# Substitutions in a nanobody directed at a DUF465 domain protein

The target was a DUF465 domain-containing protein from an Alphaproteobacteria bacterium.

Target sequence: MNAEREHKHLAQTDRHIAELKKDIARQWQIIEELSMGGQPLHEAISMLRLLKDHLRIMERHRQSILDELRSDRA

Starting nanobody, numbered sequentially along the chain: QVQLAESGGGLVQAGGSLRLSCAASGRTDGLIREGWFRQAPGKERDFVAGIYVLSGSTYYADSVKGRFTITRDNYKNTLYLQMDSLKPEDTAVYYCKGEVIDLGSPTSSDVWGQGTLVTVSS

Folding the sequences together gives this model.
Amino acid sequence: MNAEREHKHLAQTDRHIAELKKDIARQWQIIEELSMGGQPLHEAISMLRLLKDHLRIMERHRQSILDELRSDRA
Amino acid sequence: QVQLAESGGGLVQAGGSLRLSCAASGRTDGLIREGWFRQAPGKERDFVAGIYVLSGSTYYADSVKGRFTITRDNYKNTLYLQMDSLKPEDTAVYYCKGEVIDLGSPTSSDVWGQGTLVTVSS
């Protein structure tokens, strides 16, 4: 494994995770605004689920990168 | 899932004050809105006050504006209703309600507490 390549992948993954967290926070705001306006919520809740699932996948990917970096050092 | 437990009800004289609490427990991360409702004997359950969990935005029934204040401690997941200038017509069982989203459905649903009795004597 190339440790330099894995550190670049880690930095990329961390930027993606940060963006997803920002999107999730924005999605909670959208849900609240829809609720205030008496609007249907199901599509906005579905989007929140998709964002949270995506975050879970990226966090798993991040852990895989960290495991590879530990293996390269051992 | 989410359980709501009210407390603080009792007997109070007209013009007096009382503070109700509603503790939320369980899976509270889906809780987007909470409120107080009340039901006098033989009447329908009427809205009293509500609050949005994220923004803290509040709203009130006309009959309680200026006398009641809804607040929420988001750290403790506890909803409060401060009731001032109480009148005999405020006599009712007061219920805490929460609106909870479920990502799996995906939908929202209501959860209710058991109620706490407030009696305002003249």

All structures and all gains or losses in binding described here were computed, not measured.

1. The first variant carried D29→Y and R33→T in CDR1, where D29 had grazed target W28 and R33 had grazed target S35. The model indicated a greatly weakened interface, and the starting design remained the incumbent, the best design so far. No reliable binding geometry emerged, so the loss could not be traced to the removal of either charged side chain.

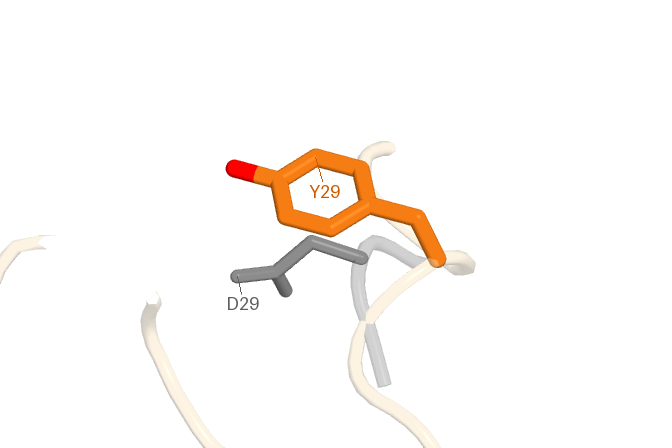
Binder D29→Y, with the old side chain gray and the new one orange; target residues, blue in close-ups, are too distant to appear. Dashes in these pictures mark polar contacts in a single prediction; the text follows the consensus of the predictions, so the two can differ.

2. In CDR3, I101→V shortened a side chain lying against target W28 and I45, while S108→G removed one at the fringe of target L41 and I45. Predicted engagement was severely impaired. The binder could not be placed with confidence. Valine may have underfilled a hydrophobic patch, or glycine may have loosened the loop.

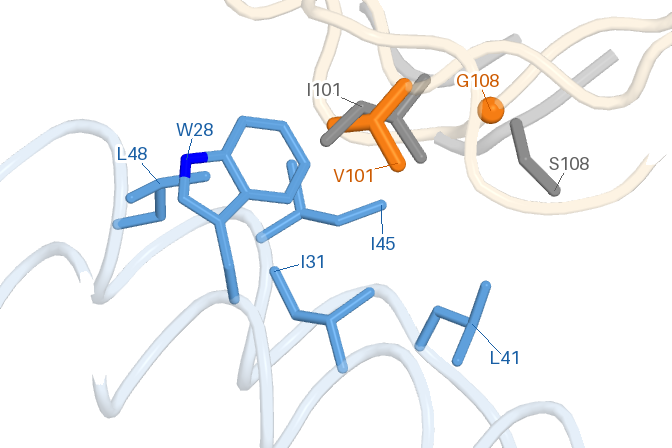
Binder I101→V and S108→G beside target W28, I31, L41, I45 and L48.

3. G30→R and S108→D put charges at positions that had only brushed the target, G30 at W28 and S108 at L41 and I45. The computed outcome for binding was a steep decline. No dependable complex was obtained. Aspartate would plausibly be unwelcome beside hydrophobic residues, and arginine might not fit where glycine had been.

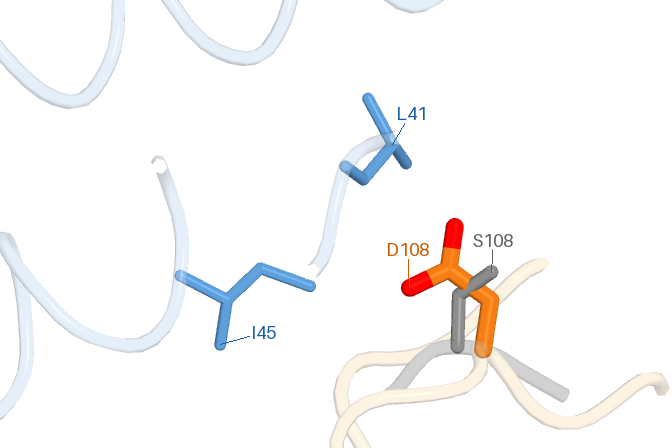
Binder S108→D near target L41 and I45, with the variant laid onto the incumbent's pose.

4. V53→L altered a CDR2 residue marginally touching target E32, and P106→A replaced a CDR3 proline resting on target I45 and S46. With both introduced, binding was predicted to improve, and this variant became the incumbent. A106 kept the proline's contacts and added packing and a backbone hydrogen bond with target H42, while L53 stayed peripheral. Alanine may have let the loop settle against the helix, although neither substitution was tested alone.

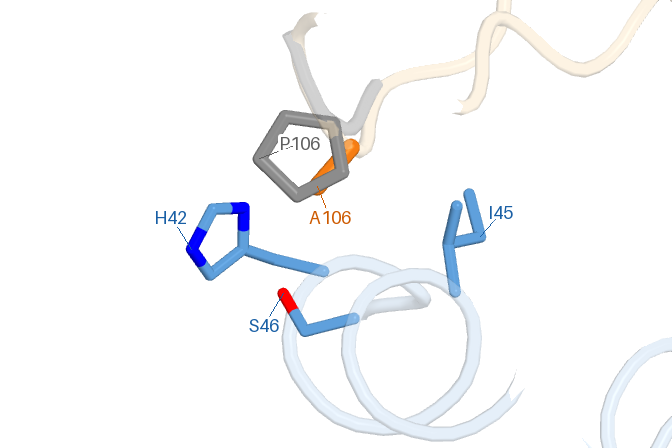
Binder P106→A beside target H42, I45 and S46.

5. G30→A and S55→T each added a methyl group. G30 had skimmed target W28, and S55 in CDR2 had hydrogen-bonded to target E32 through both backbone and side chain. The substitutions reduced predicted affinity and were dropped. T55 preserved the bonds and also pressed against E32, whereas A30 made no lasting contact. A preference for glycine in CDR1 was possible, but the contacts offered no clear cause.

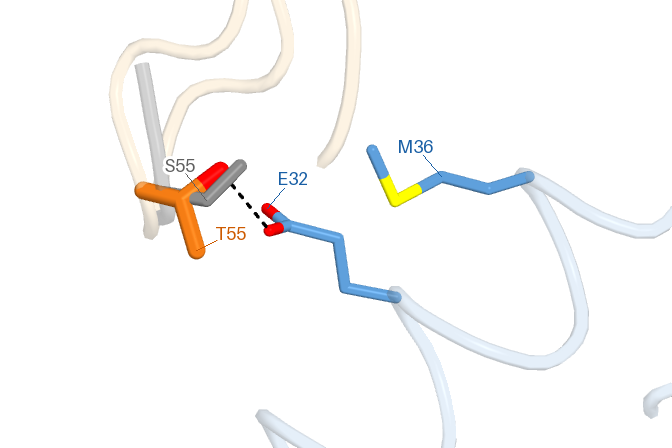
Binder S55→T beside target E32 and M36.

6. I32→R replaced a CDR1 side chain nestled against target W28 and I31, and S55→H replaced the serine bonded to target E32. According to the model, the interface was much weaker. The variant found no convincing placement, perhaps because a charged arginine was poorly suited to the nonpolar surface that isoleucine had covered.

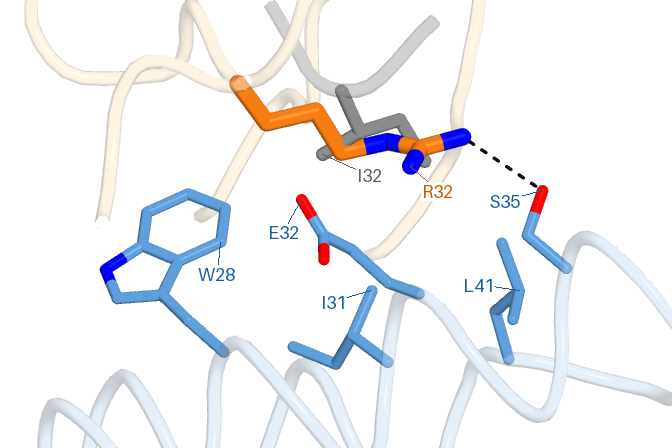
Binder I32→R among target W28, I31, E32, S35 and L41.

7. L54→M and S57→D both fell in CDR2. L54 had leaned on target W28 and Q29, its backbone bonded to target E32, and S57 had grazed target M36. Engagement was expected to be greatly impaired. M54 kept the backbone bond but traded packing against Q29 for E32, and D57 remained marginal. Repulsion between the new aspartate and target E32 and E33 was a plausible cause.

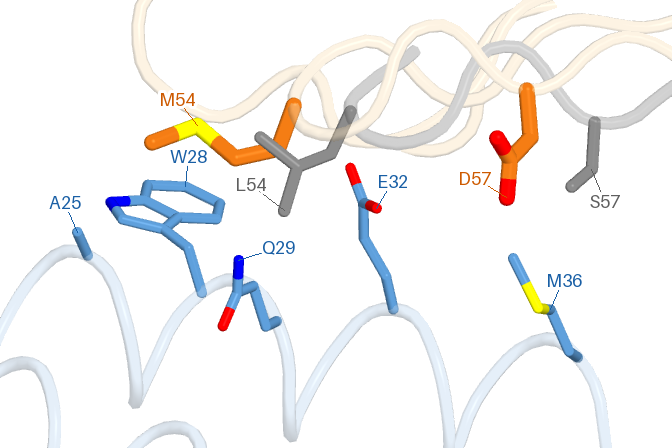
Binder L54→M and S57→D near target W28, Q29, E32 and M36.

8. S105→P and A106→P placed consecutive prolines in CDR3. S105 had lightly touched target H42, while A106 had bonded to it and lain against target H42, I45 and S46. The predicted result was a decline in binding. P106 retained alanine's contacts, showing that they did not require alanine, but P105 made no steady contact and binder G104 lost its backbone bond to target R49. The stiffer loop may have misaligned that part of the backbone.

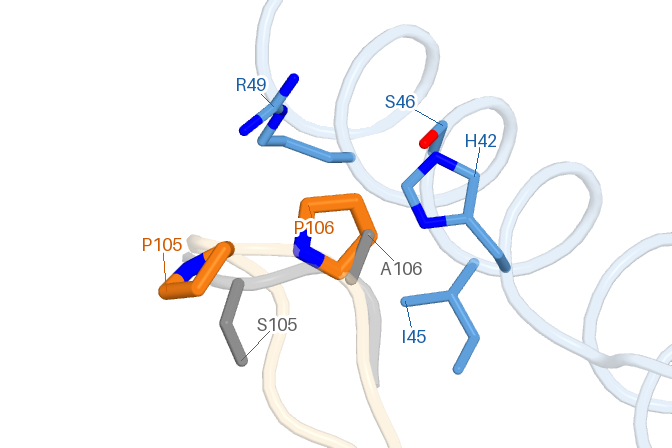
Binder S105→P and A106→P beside target H42, I45, S46 and R49.

9. I101→M and L103→M exchanged branched side chains for flexible ones. I101 had contacted target W28 and I45, and L103 target L48, R49 and K52. With the methionines introduced, modelled binding weakened. Both kept those partners and M101 also reached target L48, but binder I32 lost its packing against target W28. The longer reach may not have repaid the cost of ordering more mobile side chains.

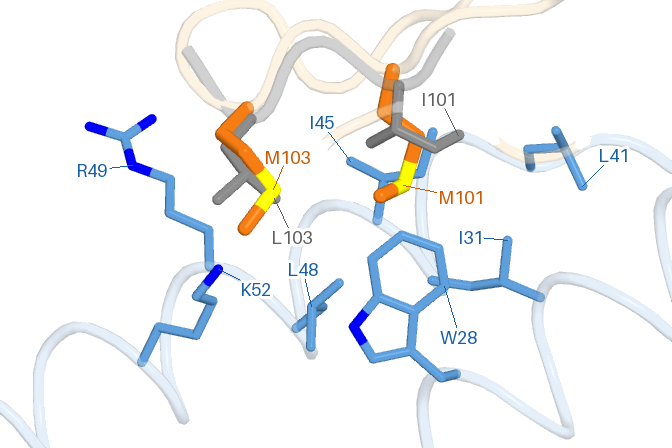
Binder I101→M and L103→M beside target W28, I45, L48, R49 and K52.

10. S55→H was next paired with T107→L, changing the serine bonded to target E32 and a CDR3 threonine at the edge of target I45. The pair lowered computed affinity. H55 maintained the hydrogen bonds and packed against E32, binder L53 gained a backbone bond to the same glutamate, and L107 stayed peripheral. These contacts did not explain the decline.

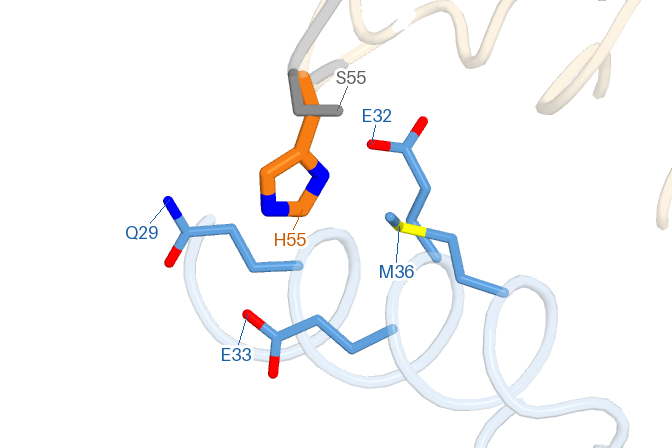
Binder S55→H beside target Q29, E32, E33 and M36.

11. R33→T shortened the arginine that skimmed target S35, and S55→A removed the hydroxyl bonded to target E32. The model pointed to a far weaker interface. A55 kept only its backbone bond, although binder L53 gained one to E32. The missing hydroxyl may have mattered, but R33→T had also accompanied the large loss in variant 1.

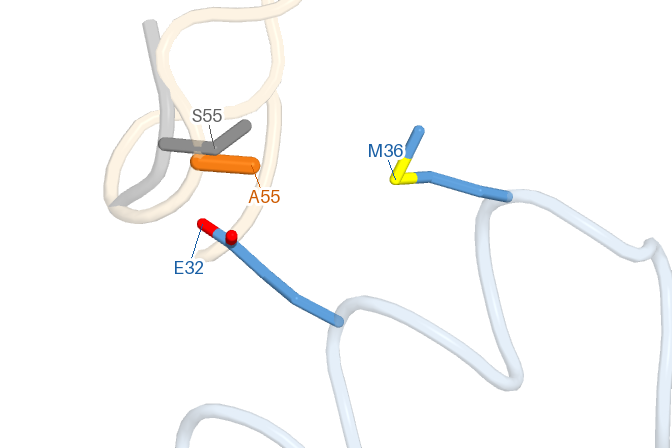
Binder S55→A beside target E32 and M36.

12. Y52→F removed a hydroxyl from a CDR2 ring lying on target E32, S35 and M36, and L103→W enlarged the residue against target L48, R49 and K52. Predicted engagement was enhanced, and both substitutions passed into a new incumbent. F52 kept the ring's contacts. W103 spanned target W28, L48 and K52 and made a backbone bond to R49, while binder R33 gained a hydrogen bond to target S35. The broad indole may have helped offset the packing lost between binder I32 and target W28 and between binder A106 and target H42.

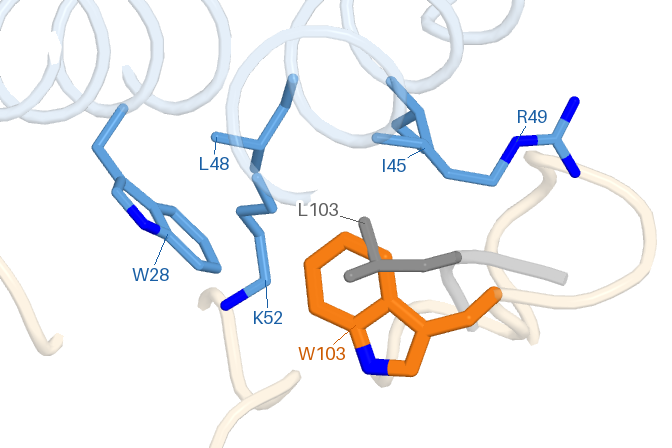
Binder L103→W among target W28, I45, L48, R49 and K52.

13. L53→V restored the original residue at the margin of target E32, and S55→L replaced the serine bonded to that glutamate. The expected outcome was poorer binding. V53 remained marginal, and L55 lay against target Q29 and E32, keeping the backbone bond but not the side-chain bond. Nonpolar packing was probably a poor exchange beside a carboxylate, though the reversion could have contributed.

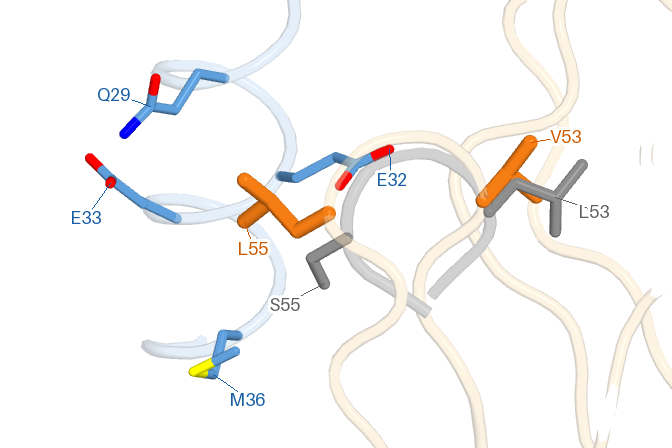
Binder L53→V and S55→L near target Q29, E32, E33 and M36.

14. I32→V trimmed the side chain against target I31, and L53→R put a positive charge where leucine had grazed target E32. With these introduced, binding was predicted to weaken. V32 still met I31, but R53 only brushed target W28 and E32, forming no salt bridge. Binder F52 and L54 lost packing against target S35 and Q29, respectively, while binder R33 and W103 gained it against target S35 and I45. CDR2 may have been seated less well.

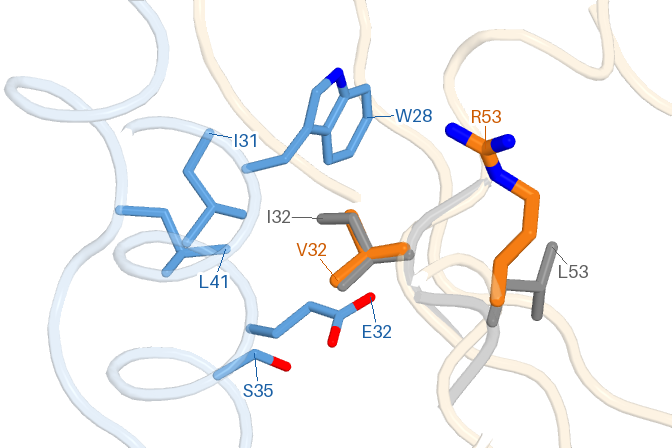
Binder I32→V and L53→R near target W28, I31, E32 and S35.

15. F52→E replaced the ring covering target E32, S35 and M36, and S55→D replaced the serine bonded to target E32. The substitutions sharply reduced predicted affinity. No trustworthy arrangement of the complex was found. Both new carboxylates would have faced the target glutamate, so repulsion and lost aromatic packing were likely causes.

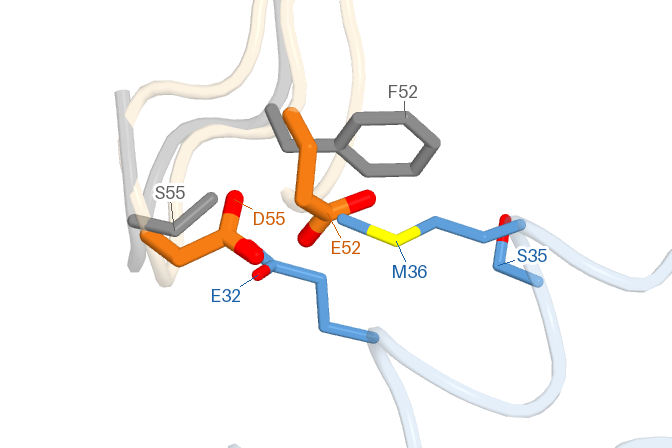
Binder F52→E and S55→D near target E32, S35 and M36, with the variant laid onto the incumbent's pose.

16. A106→Y and S108→F brought large rings into CDR3. A106 had made a backbone bond to target H42 and rested on I45 and S46, while S108 had skirted target L41 and I45. The modelled interface was greatly weakened. Y106 instead packed and hydrogen-bonded with target R49, and F108 met L41. Binder W103 and G104 lost their backbone bonds to R49, and binder E99 its bond to target S35, suggesting that the bulk had displaced the loop.

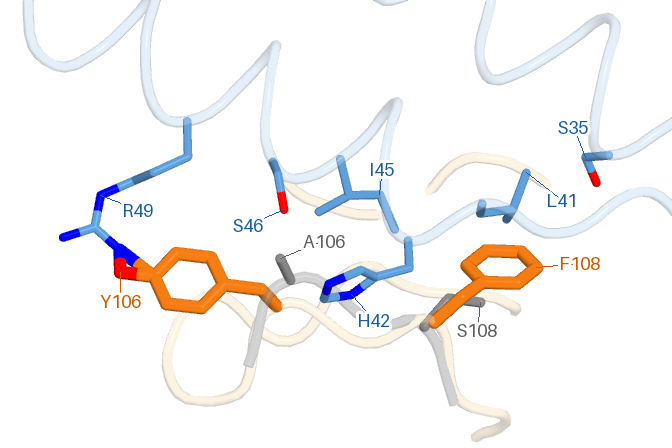
Binder A106→Y and S108→F among target L41, H42, I45, S46 and R49.

17. L54→K and S57→R added positive charge to CDR2. L54 had contacted target W28 and Q29 with a backbone bond to E32, and S57 had scarcely reached target M36. Engagement was predicted to be enhanced, and the variant became the incumbent. R57 formed a salt bridge with target E33, and K54 kept the W28 contact and backbone bond. Binder R33, Y59 and W103 gained packing against target S35, M36 and R49, respectively, while binder F52 and W103 lost it against S35 and W28. Charge complementarity was a likely reason, consistent with the opposite result for the aspartate-bearing variant 7.

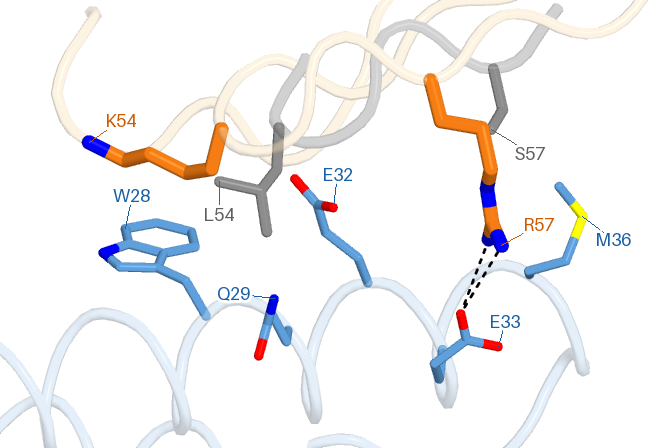
Binder L54→K and S57→R beside target W28, Q29, E32, E33 and M36.

18. G30→I enlarged the glycine near target W28, and R33→Q replaced an arginine that by now lay against target S35, bonding to its backbone and side chain. The computed outcome was a large decline in binding. The binder shifted on the target, with Q33 against W28 and I30 making no stable contact. Binder Y59 left target M36, and binder G104 and A106 lost their backbone bonds to target R49 and H42. Loss of either the arginine's anchoring or the glycine's flexibility could have caused the shift.

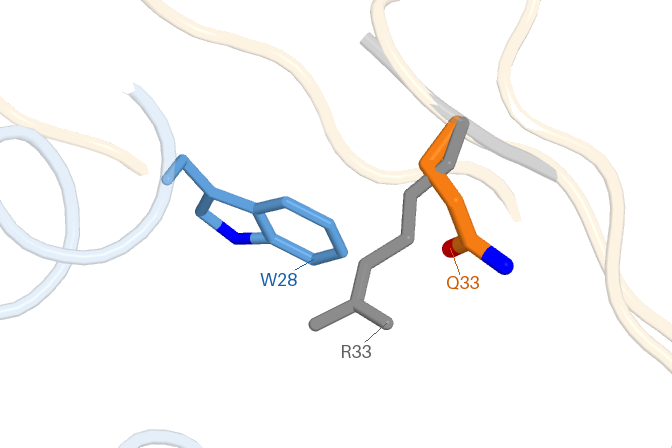
Binder R33→Q beside target W28, with the incumbent laid onto the new pose.

The best design was variant 17, which carried Y52→F, V53→L, L54→K, S57→R, L103→W and P106→A. Its interface was modelled with confidence, and it was predicted to bind far better than the starting nanobody.

Final sequence: QVQLAESGGGLVQAGGSLRLSCAASGRTDGLIREGWFRQAPGKERDFVAGIFLKSGRTYYADSVKGRFTITRDNYKNTLYLQMDSLKPEDTAVYYCKGEVIDWGSATSSDVWGQGTLVTVSS

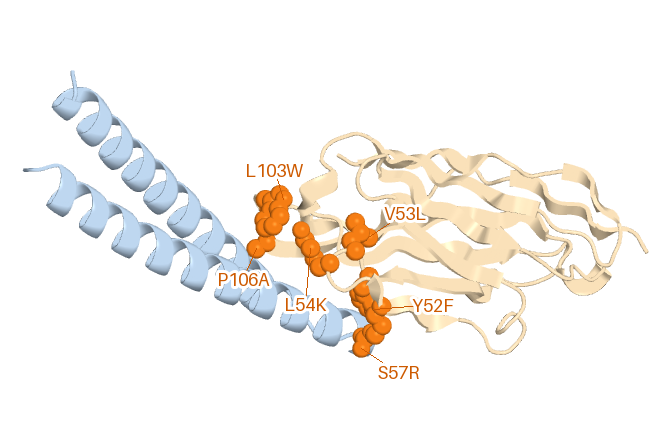
The final complex, with the target pale blue, the binder pale orange and side chains that differ from the start as orange spheres.

The predictions favored a binder that matched both the hydrophobic and the acidic regions of this helical site. Against target W28, I31, I45 and L48, they favored branched hydrophobic residues at binder 32 and 101 and a broad aromatic at 103. A small residue at 106 suited a CDR3 whose backbone bonded to target H42 and R49. Around target E32, E33, S35 and M36, they favored aromatic rings at binder 52 and 59, serine at 55 and positive side chains at 54 and 57, with binder R33 and E99 hydrogen-bonding to target S35.

The predictions disfavored variants with acidic residues in CDR2, arginine at binder 32 or 53, consecutive prolines at 105 and 106, or any tested replacement of binder G30, R33, S55 or S108. Because substitutions came in pairs, these preferences for individual positions remained inferences.